The target was the DUF5348 domain-containing protein from an Alicyclobacillaceae bacterium.

Target sequence: MRTGNLRYDVQTSHWVFENQKEGCHSGEALEFKIGNRYVYGRLEFKTDWYVIFSDARFFLMPEWVYPVRIV

Starting nanobody, numbered sequentially along the chain: QVQLQESGGGLVQAGGSLRLSCAASGRTDSISIVGWFRQAPGKEREFVAAISLIFGITKYVDSVKGRFTISRDNSKNTVYLEMNSLKPEDTAVYYCGAATDLGARPSNPDYYDYWGQGTQVTVSS

Here is the predicted structure of the unmutated complex.
């Protein structure tokens, strides 16, 4: 289980975990830090990037850096 | 509607500290982002810091990183800007803004729907 930052890479138009060479794919799951908890979220690309938590959907905004963890 | 009121501004020597408060009232459950901006005389309003009330994440302009901290209380009705190691170039009127759009961009003032009246911060050398 690895914690780290998810950042948007403008050159590839993908979200990248830490210093990984390849960006995340649409449909990929990570846990997003919300308050003091990590919440399961699925990345989706449909014109724009979103994260989906259960039945709620949020735009991923390139200006933010999202603390996440992966298994 | 949302009303915002800044407080905590004042005159401080360079190297000093101030803590600004942004108290929100009204329909505060609709707020997704609170941001601090500042405006010096003759300049445009400049982004300083923002906090997502949904994700709890923060963003700062580079010139204040390591010196300023944005935070919120547990009720989420008050957001603070703790300003340390103040410099004369930090002198400005500081405004808090609130955005309700889930897709709002934190550093772009056009995305903020509500603004306070501002509080003056003056840093003497």

Every complex described here was modelled, so the structures and binding outcomes are predictions rather than measurements.

## Design 1: S52Y

The predicted binding call for S52Y against the target was a loss. Ser52, in the binder's CDR2, had rested against Trp64 in a target loop. With tyrosine there, the complex could not be modelled reliably. An aromatic ring can pair well with tryptophan, but this one probably needed more room than the site offered. The starting nanobody remained the current lead.

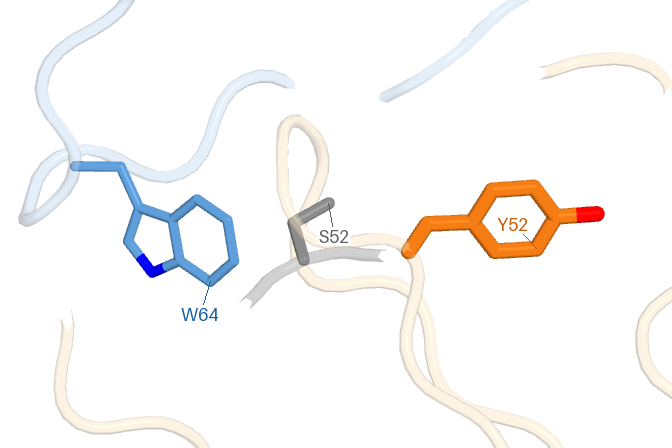
S52Y beside the target's Trp64, with the old side chain in gray, the new one in orange and the target in blue. Throughout, dashed lines are the polar contacts of just the one model drawn; the text counts only contacts that most of the models share.

## Design 2: R105N

For this binder, R105N was predicted to hinder binding. Arg105 in CDR3 had only grazed the target's Pro62 and Glu63, yet the asparagine variant had no dependable placement on the target. A long, positive side chain near a glutamate may have helped even without steady contact, and asparagine offered neither the reach nor the charge.

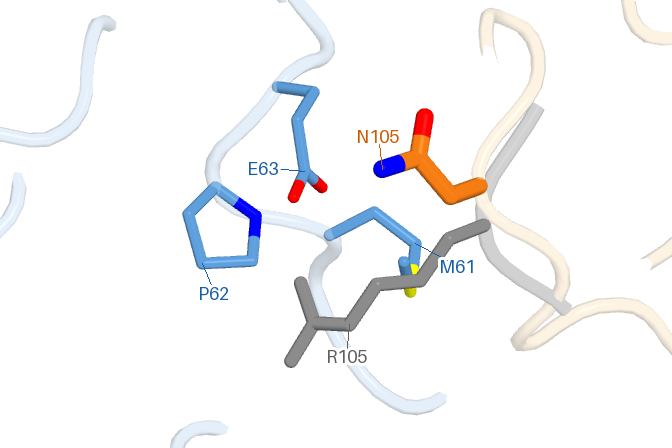
R105N with the target's Met61, Pro62 and Glu63.

## Design 3: S107Y

When S107Y was introduced into the current lead, modelled binding was weakened. Ser107 in CDR3 had hydrogen-bonded to the target's Glu63 through both its backbone and its side chain. Tyrosine also has a hydroxyl, but holds it much farther out, which plausibly spoiled that close fit. The variant's position on the target was too uncertain to confirm this.

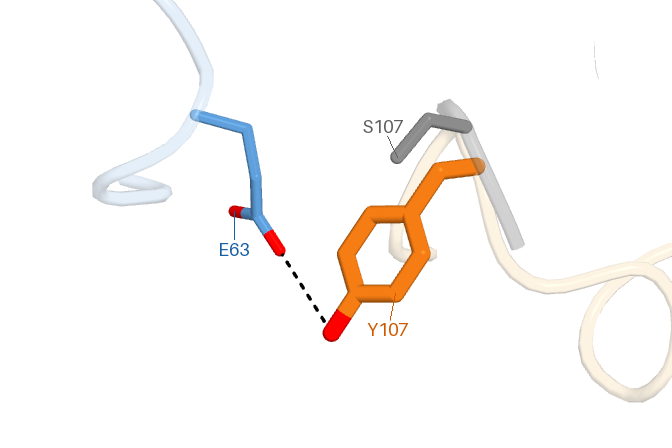
S107Y next to the target's Glu63.

## Design 4: F55L+I57E+T58M

The computed call for F55L+I57E+T58M was a loss, with no trustworthy binding geometry. In the binder's CDR2, Phe55 had nestled among the target's Ile34, Val51, Phe53, Phe58 and Tyr66. Ile57 had lain against target Trp64, Tyr66 and Pro67, while Thr58 just brushed Trp64. Shrinking the ring in a hydrophobic cluster and putting a charge against nonpolar surface were both plausible costs, but the edits could not be judged separately.

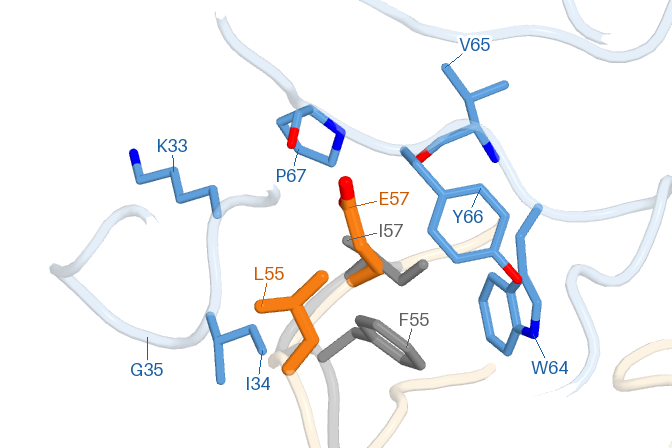
F55L and I57E laid onto the earlier design's pose, with target residues including Ile34, Trp64, Tyr66 and Pro67.

## Design 5: I57A

I57A was predicted to help binding, and this design became the current lead. Alanine kept the contacts with the target's Trp64 and Tyr66 but gave up Pro67. Elsewhere, binder Ala50 came against Trp64, binder Thr58 formed a backbone-to-backbone hydrogen bond with target Val65, and binder Arg105 made a salt bridge with target Glu63. Binder Ile54 lost its contact with target Phe58.

The likely reading was that isoleucine had propped CDR2 slightly away from the target. A methyl group preserved some nonpolar contact while letting the two backbones pair.

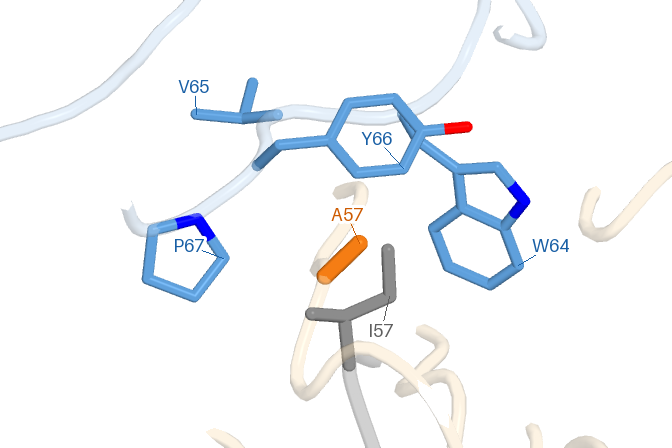
I57A against the target's Trp64, Val65, Tyr66 and Pro67.

## Design 6: S52T+G56F+T58V

With S52T+G56F+T58V in the current lead, predicted binding was greatly weakened, and no convincing complex emerged. The binder's Ser52 had contacted target Trp64, Gly56 had skimmed target Pro67, and Thr58 had paired with the backbone of target Val65. Valine could in principle have kept that backbone bond. Added branching at 52 or a large ring at 56 might have crowded CDR2, though no single edit could be blamed.

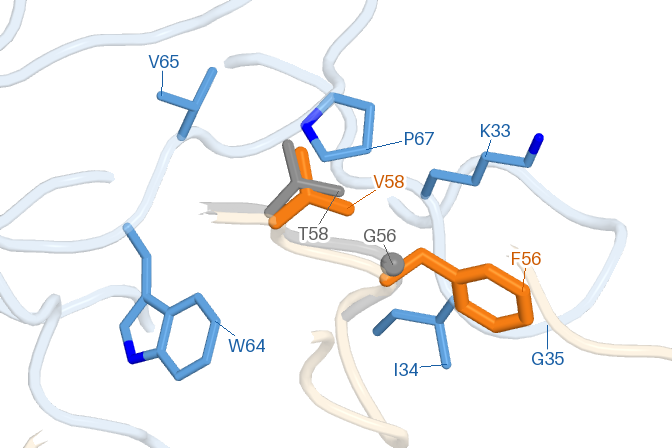
T58V and G56F among target residues including Lys33, Trp64, Val65 and Pro67.

## Design 7: A50M+G56W+A57I

The predicted call for A50M+G56W+A57I was a large loss. All three edits enlarged small CDR2 residues: Ala50 against the target's Trp64, Gly56 at the edge of its Pro67, and Ala57 against its Trp64 and Tyr66. The variant could not be placed with confidence, so crowding was only an inference. Restoring isoleucine undid the earlier favorable edit, but its share of this loss was unknown.

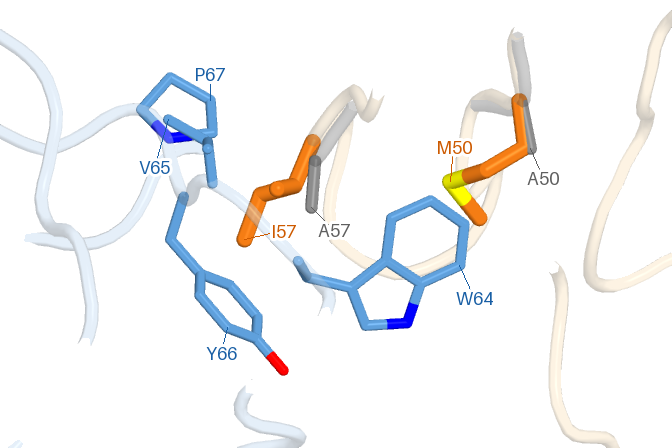
A57I and A50M laid onto the earlier design's pose, beside the target's Trp64, Val65, Tyr66 and Pro67.

## Design 8: A57G

For this binder, A57G was predicted to hinder binding severely, leaving no well-defined pose. Glycine removed the methyl group that had touched the target's Trp64 and Tyr66. It also allows more backbone freedom, here right beside the bond between binder Thr58 and target Val65. Either effect could explain why trimming isoleucine to alanine was favorable while trimming further was not.

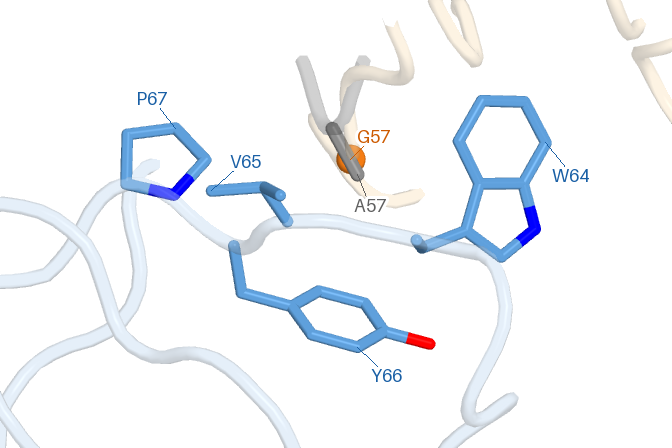
A57G facing the target's Trp64, Val65, Tyr66 and Pro67.

## Design 9: G56D

When G56D was introduced, modelled binding was greatly improved, and the design became the current lead. Gly56 in CDR2 had made only a glancing contact with the target's Pro67. Aspartate lay against Lys33, on a target strand, and formed a salt bridge with it. That new charge pair, next to the hydrophobic contacts of binder Phe55, was the probable source of the gain. It also showed that position 56 could accept a side chain, despite the earlier results for designs carrying aromatic rings there.

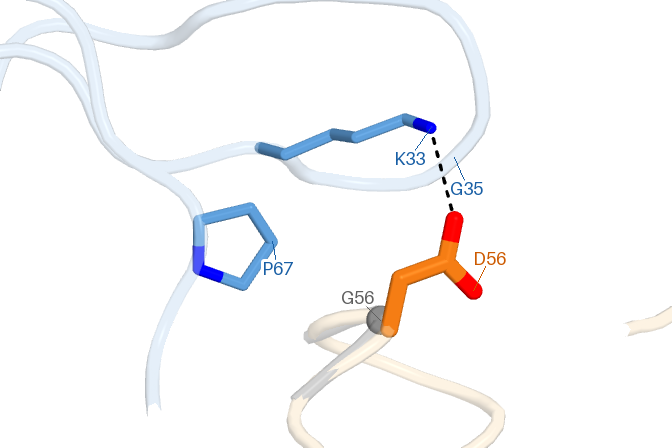
G56D with the target's Lys33, Gly35 and Pro67.

## Design 10: S52N+I54V+N108S

The computed binding call for S52N+I54V+N108S was a gain, and all three edits were carried into the current lead. Binder Asn52 sat against the target's Trp64, as serine had. Val54, like isoleucine before it, only skirted target Lys33, Ile34 and Gly35. Position 108 in CDR3 made no lasting target contact with either side chain. The contacts did not explain the gain or single out an edit, although a modest polar residue evidently fitted at 52.

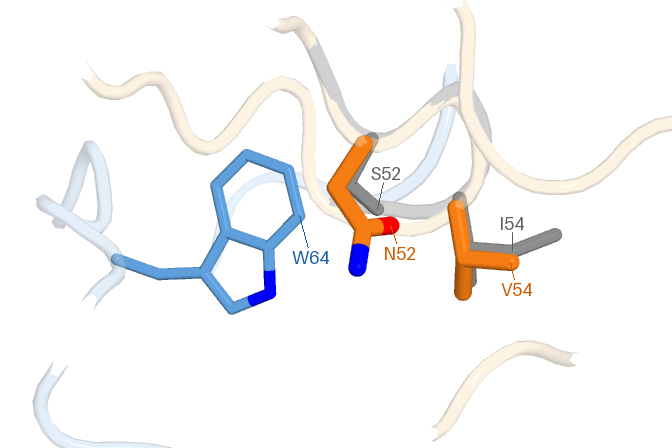
I54V and S52N, shown with the target's Trp64.

## Design 11: I51Y+G103H+P106I

I51Y+G103H+P106I was predicted to hinder binding heavily. The edited binder positions kept their partners: 51 still grazed the target's Trp64, 103 still grazed its Met61, and 106 still pressed against its Glu63 and Trp64. However, the salt bridge from binder Arg105 to Glu63 disappeared. Replacing the neighboring proline may have loosened CDR3, but the other two edits could also have contributed.

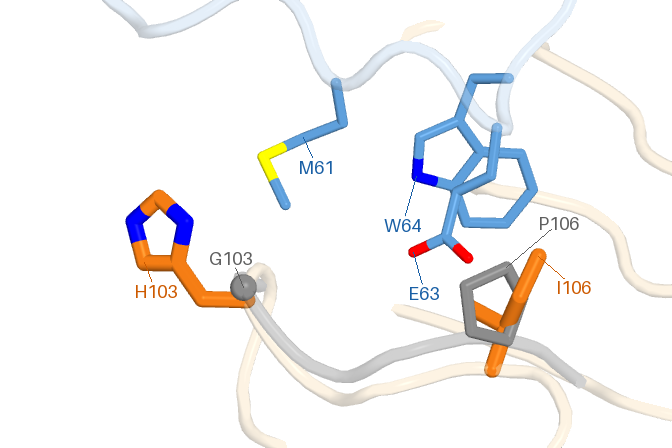
P106I and G103H near the target's Met61, Glu63 and Trp64.

## Design 12: I51Q

When I51Q was made in the current lead, predicted binding fell sharply. Both isoleucine and glutamine had only marginal contact with the target's Trp64, so the contacts offered no explanation. This residue at the start of CDR2 usually points into a nanobody's own core. A polar replacement may therefore have disturbed the support for the binding loop, a role that the tyrosine tried earlier might also have filled poorly.

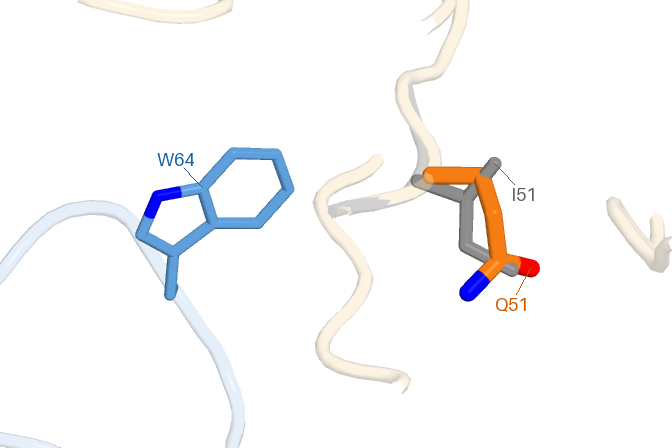
I51Q with the target's Trp64.

## Design 13: P106H

The predicted call for P106H was a large loss. Proline in CDR3 had fitted against both Glu63 and Trp64 of the target, whereas histidine kept only Trp64. The binder also lost Arg105's salt bridge with Glu63 and Leu102's contact with target Phe58. Binder Val54 and Arg72 gained hydrogen bonds to the backbone of target Gly35, but Arg72 also came close to the like-charged target Lys33.

These scattered changes suggested a shift in how the nanobody sat. Both designs that replaced Pro106 lost the Arg105 salt bridge, consistent with the rigid ring holding CDR3 in shape.

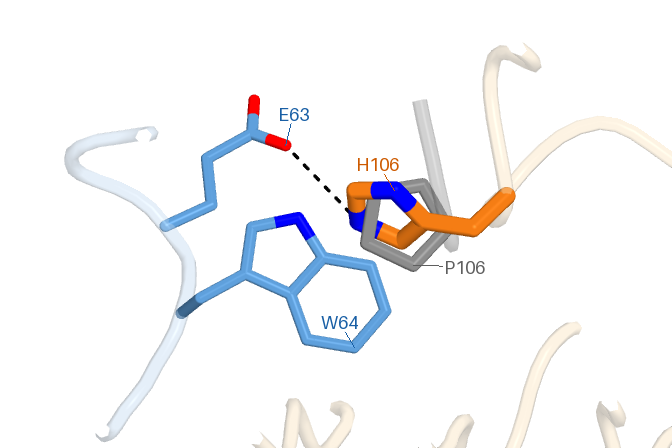
P106H against the target's Glu63 and Trp64.

## Design 14: A57V

For this binder, A57V was computed to hinder binding strongly. Valine kept the target's Trp64 and Tyr66 and reached its Pro67, as isoleucine once had. Meanwhile, binder Ala50 came off Trp64, and binder Asp56 lost both its packing and its salt bridge with target Lys33. The branched side chain probably wedged CDR2 outward, gaining a local contact at the expense of more useful ones nearby.

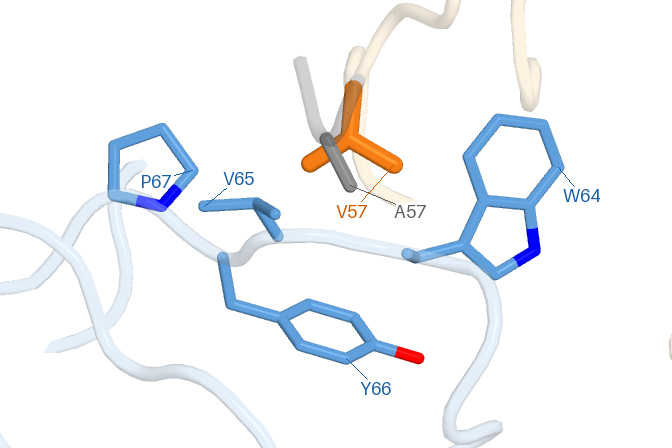
A57V beside the target's Trp64, Val65, Tyr66 and Pro67.

## Design 15: G103N

When G103N was introduced, modelled binding was improved, making this design the current lead. Gly103 in CDR3 had lightly touched the target's Met61, and asparagine lightly touched both Met61 and Phe59. Such faint contacts did not clearly account for the gain. Asparagine can adopt some backbone conformations otherwise favored by glycine, so it may have preserved the loop's shape while making it less mobile.

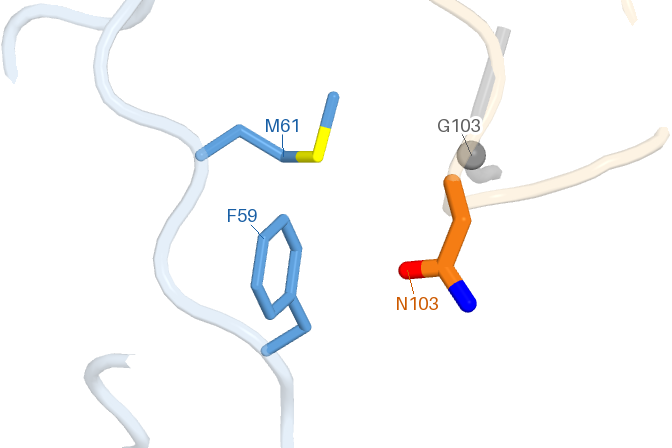
G103N near the target's Phe59 and Met61.

## Design 16: I33K

The predicted binding call for I33K was a loss. The binder's Ile33, in CDR1, had leaned on the target's Trp64, and lysine did so too. With the contact retained, any explanation rested on chemistry. A compact hydrophobic group probably covered the indole ring better than a flexible chain whose charged tip needed to stay solvated.

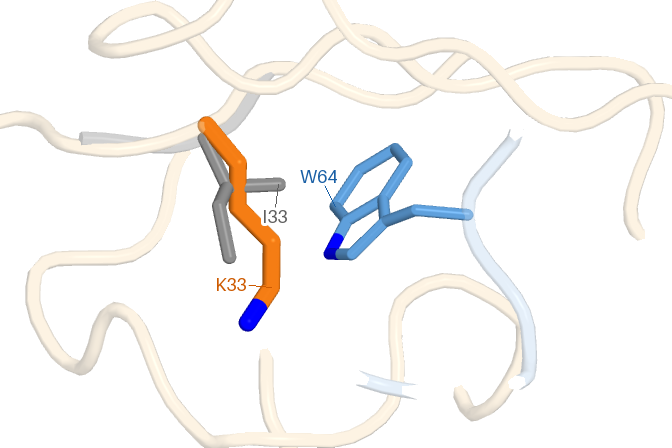
The binder's I33K edit against the target's Trp64.

## Design 17: A50D

For this binder, A50D was predicted to hinder binding considerably. Aspartate remained against the target's Trp64, as alanine had been, while binder Leu102 lost its contact with target Phe58. Holding a carboxylate against an aromatic ring, with no new charge partner, would be expected to carry a desolvation cost. The aspartate at binder position 56, by contrast, had a lysine to pair with.

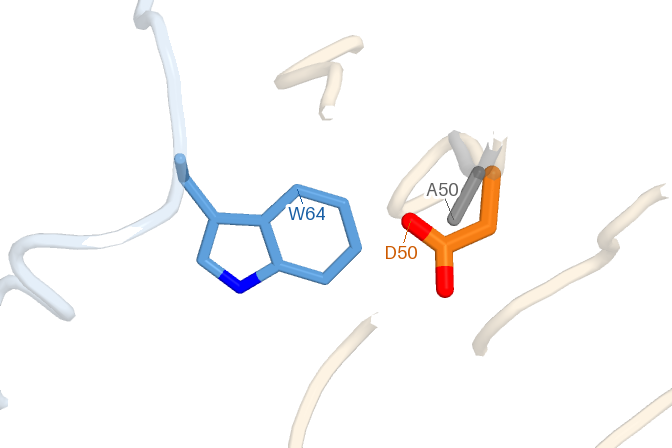
A50D beside the target's Trp64.

## The resulting nanobody

The best overall was design 15, which carried S52N+I54V+G56D+I57A+G103N+N108S. It was predicted to bind far better than the starting nanobody, and its interface was modelled with confidence.

Final sequence: QVQLQESGGGLVQAGGSLRLSCAASGRTDSISIVGWFRQAPGKEREFVAAINLVFDATKYVDSVKGRFTISRDNSKNTVYLEMNSLKPEDTAVYYCGAATDLNARPSSPDYYDYWGQGTQVTVSS

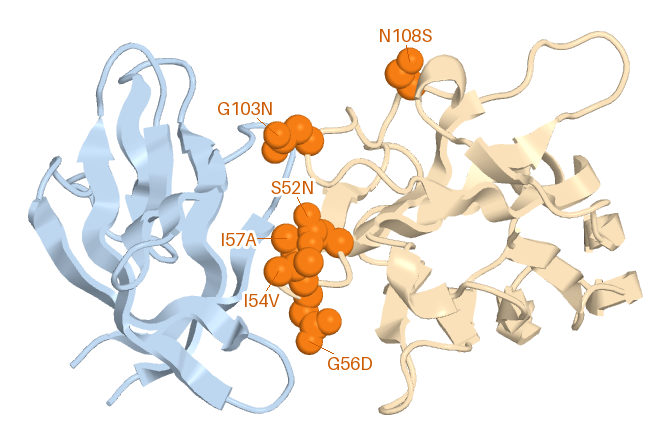
The whole final complex, with the target in pale blue, the binder in pale orange and the side chains that differ from the start as orange spheres.

## What the predictions favored

The predictions favored a close, compact fit around the target's Trp64, which was contacted by binder Ile33, Ala50, Asn52, Ala57, Lys59 and Pro106. Hydrophobic isoleucine was preferred to lysine at 33, and alanine to aspartate at 50. Position 52 accepted serine or asparagine, while tyrosine fared poorly. At 57, alanine beat glycine, valine and isoleucine, apparently by supplying contact while leaving room for binder Thr58 to pair with the backbone of target Val65.

On the target's hydrophobic patch, the models retained an aromatic Phe55 from the binder against Ile34, Val51, Phe53, Phe58 and Tyr66, although that residue was never edited alone. Binder Leu102 added nonpolar contact with target Phe58.

Among polar contacts, the predictions favored aspartate at binder position 56 to meet target Lys33, and a short hydrogen-bonding serine at 107 to meet target Glu63. They also favored keeping the binder's Ile51, Pro106 and Arg105, even though the arginine's salt bridge was not a steady feature of the final model, and preferred asparagine to glycine at 103. The changes to avoid were extra bulk or unpaired charge beside the target's Trp64, and replacing residues that probably held the binder's loops in shape.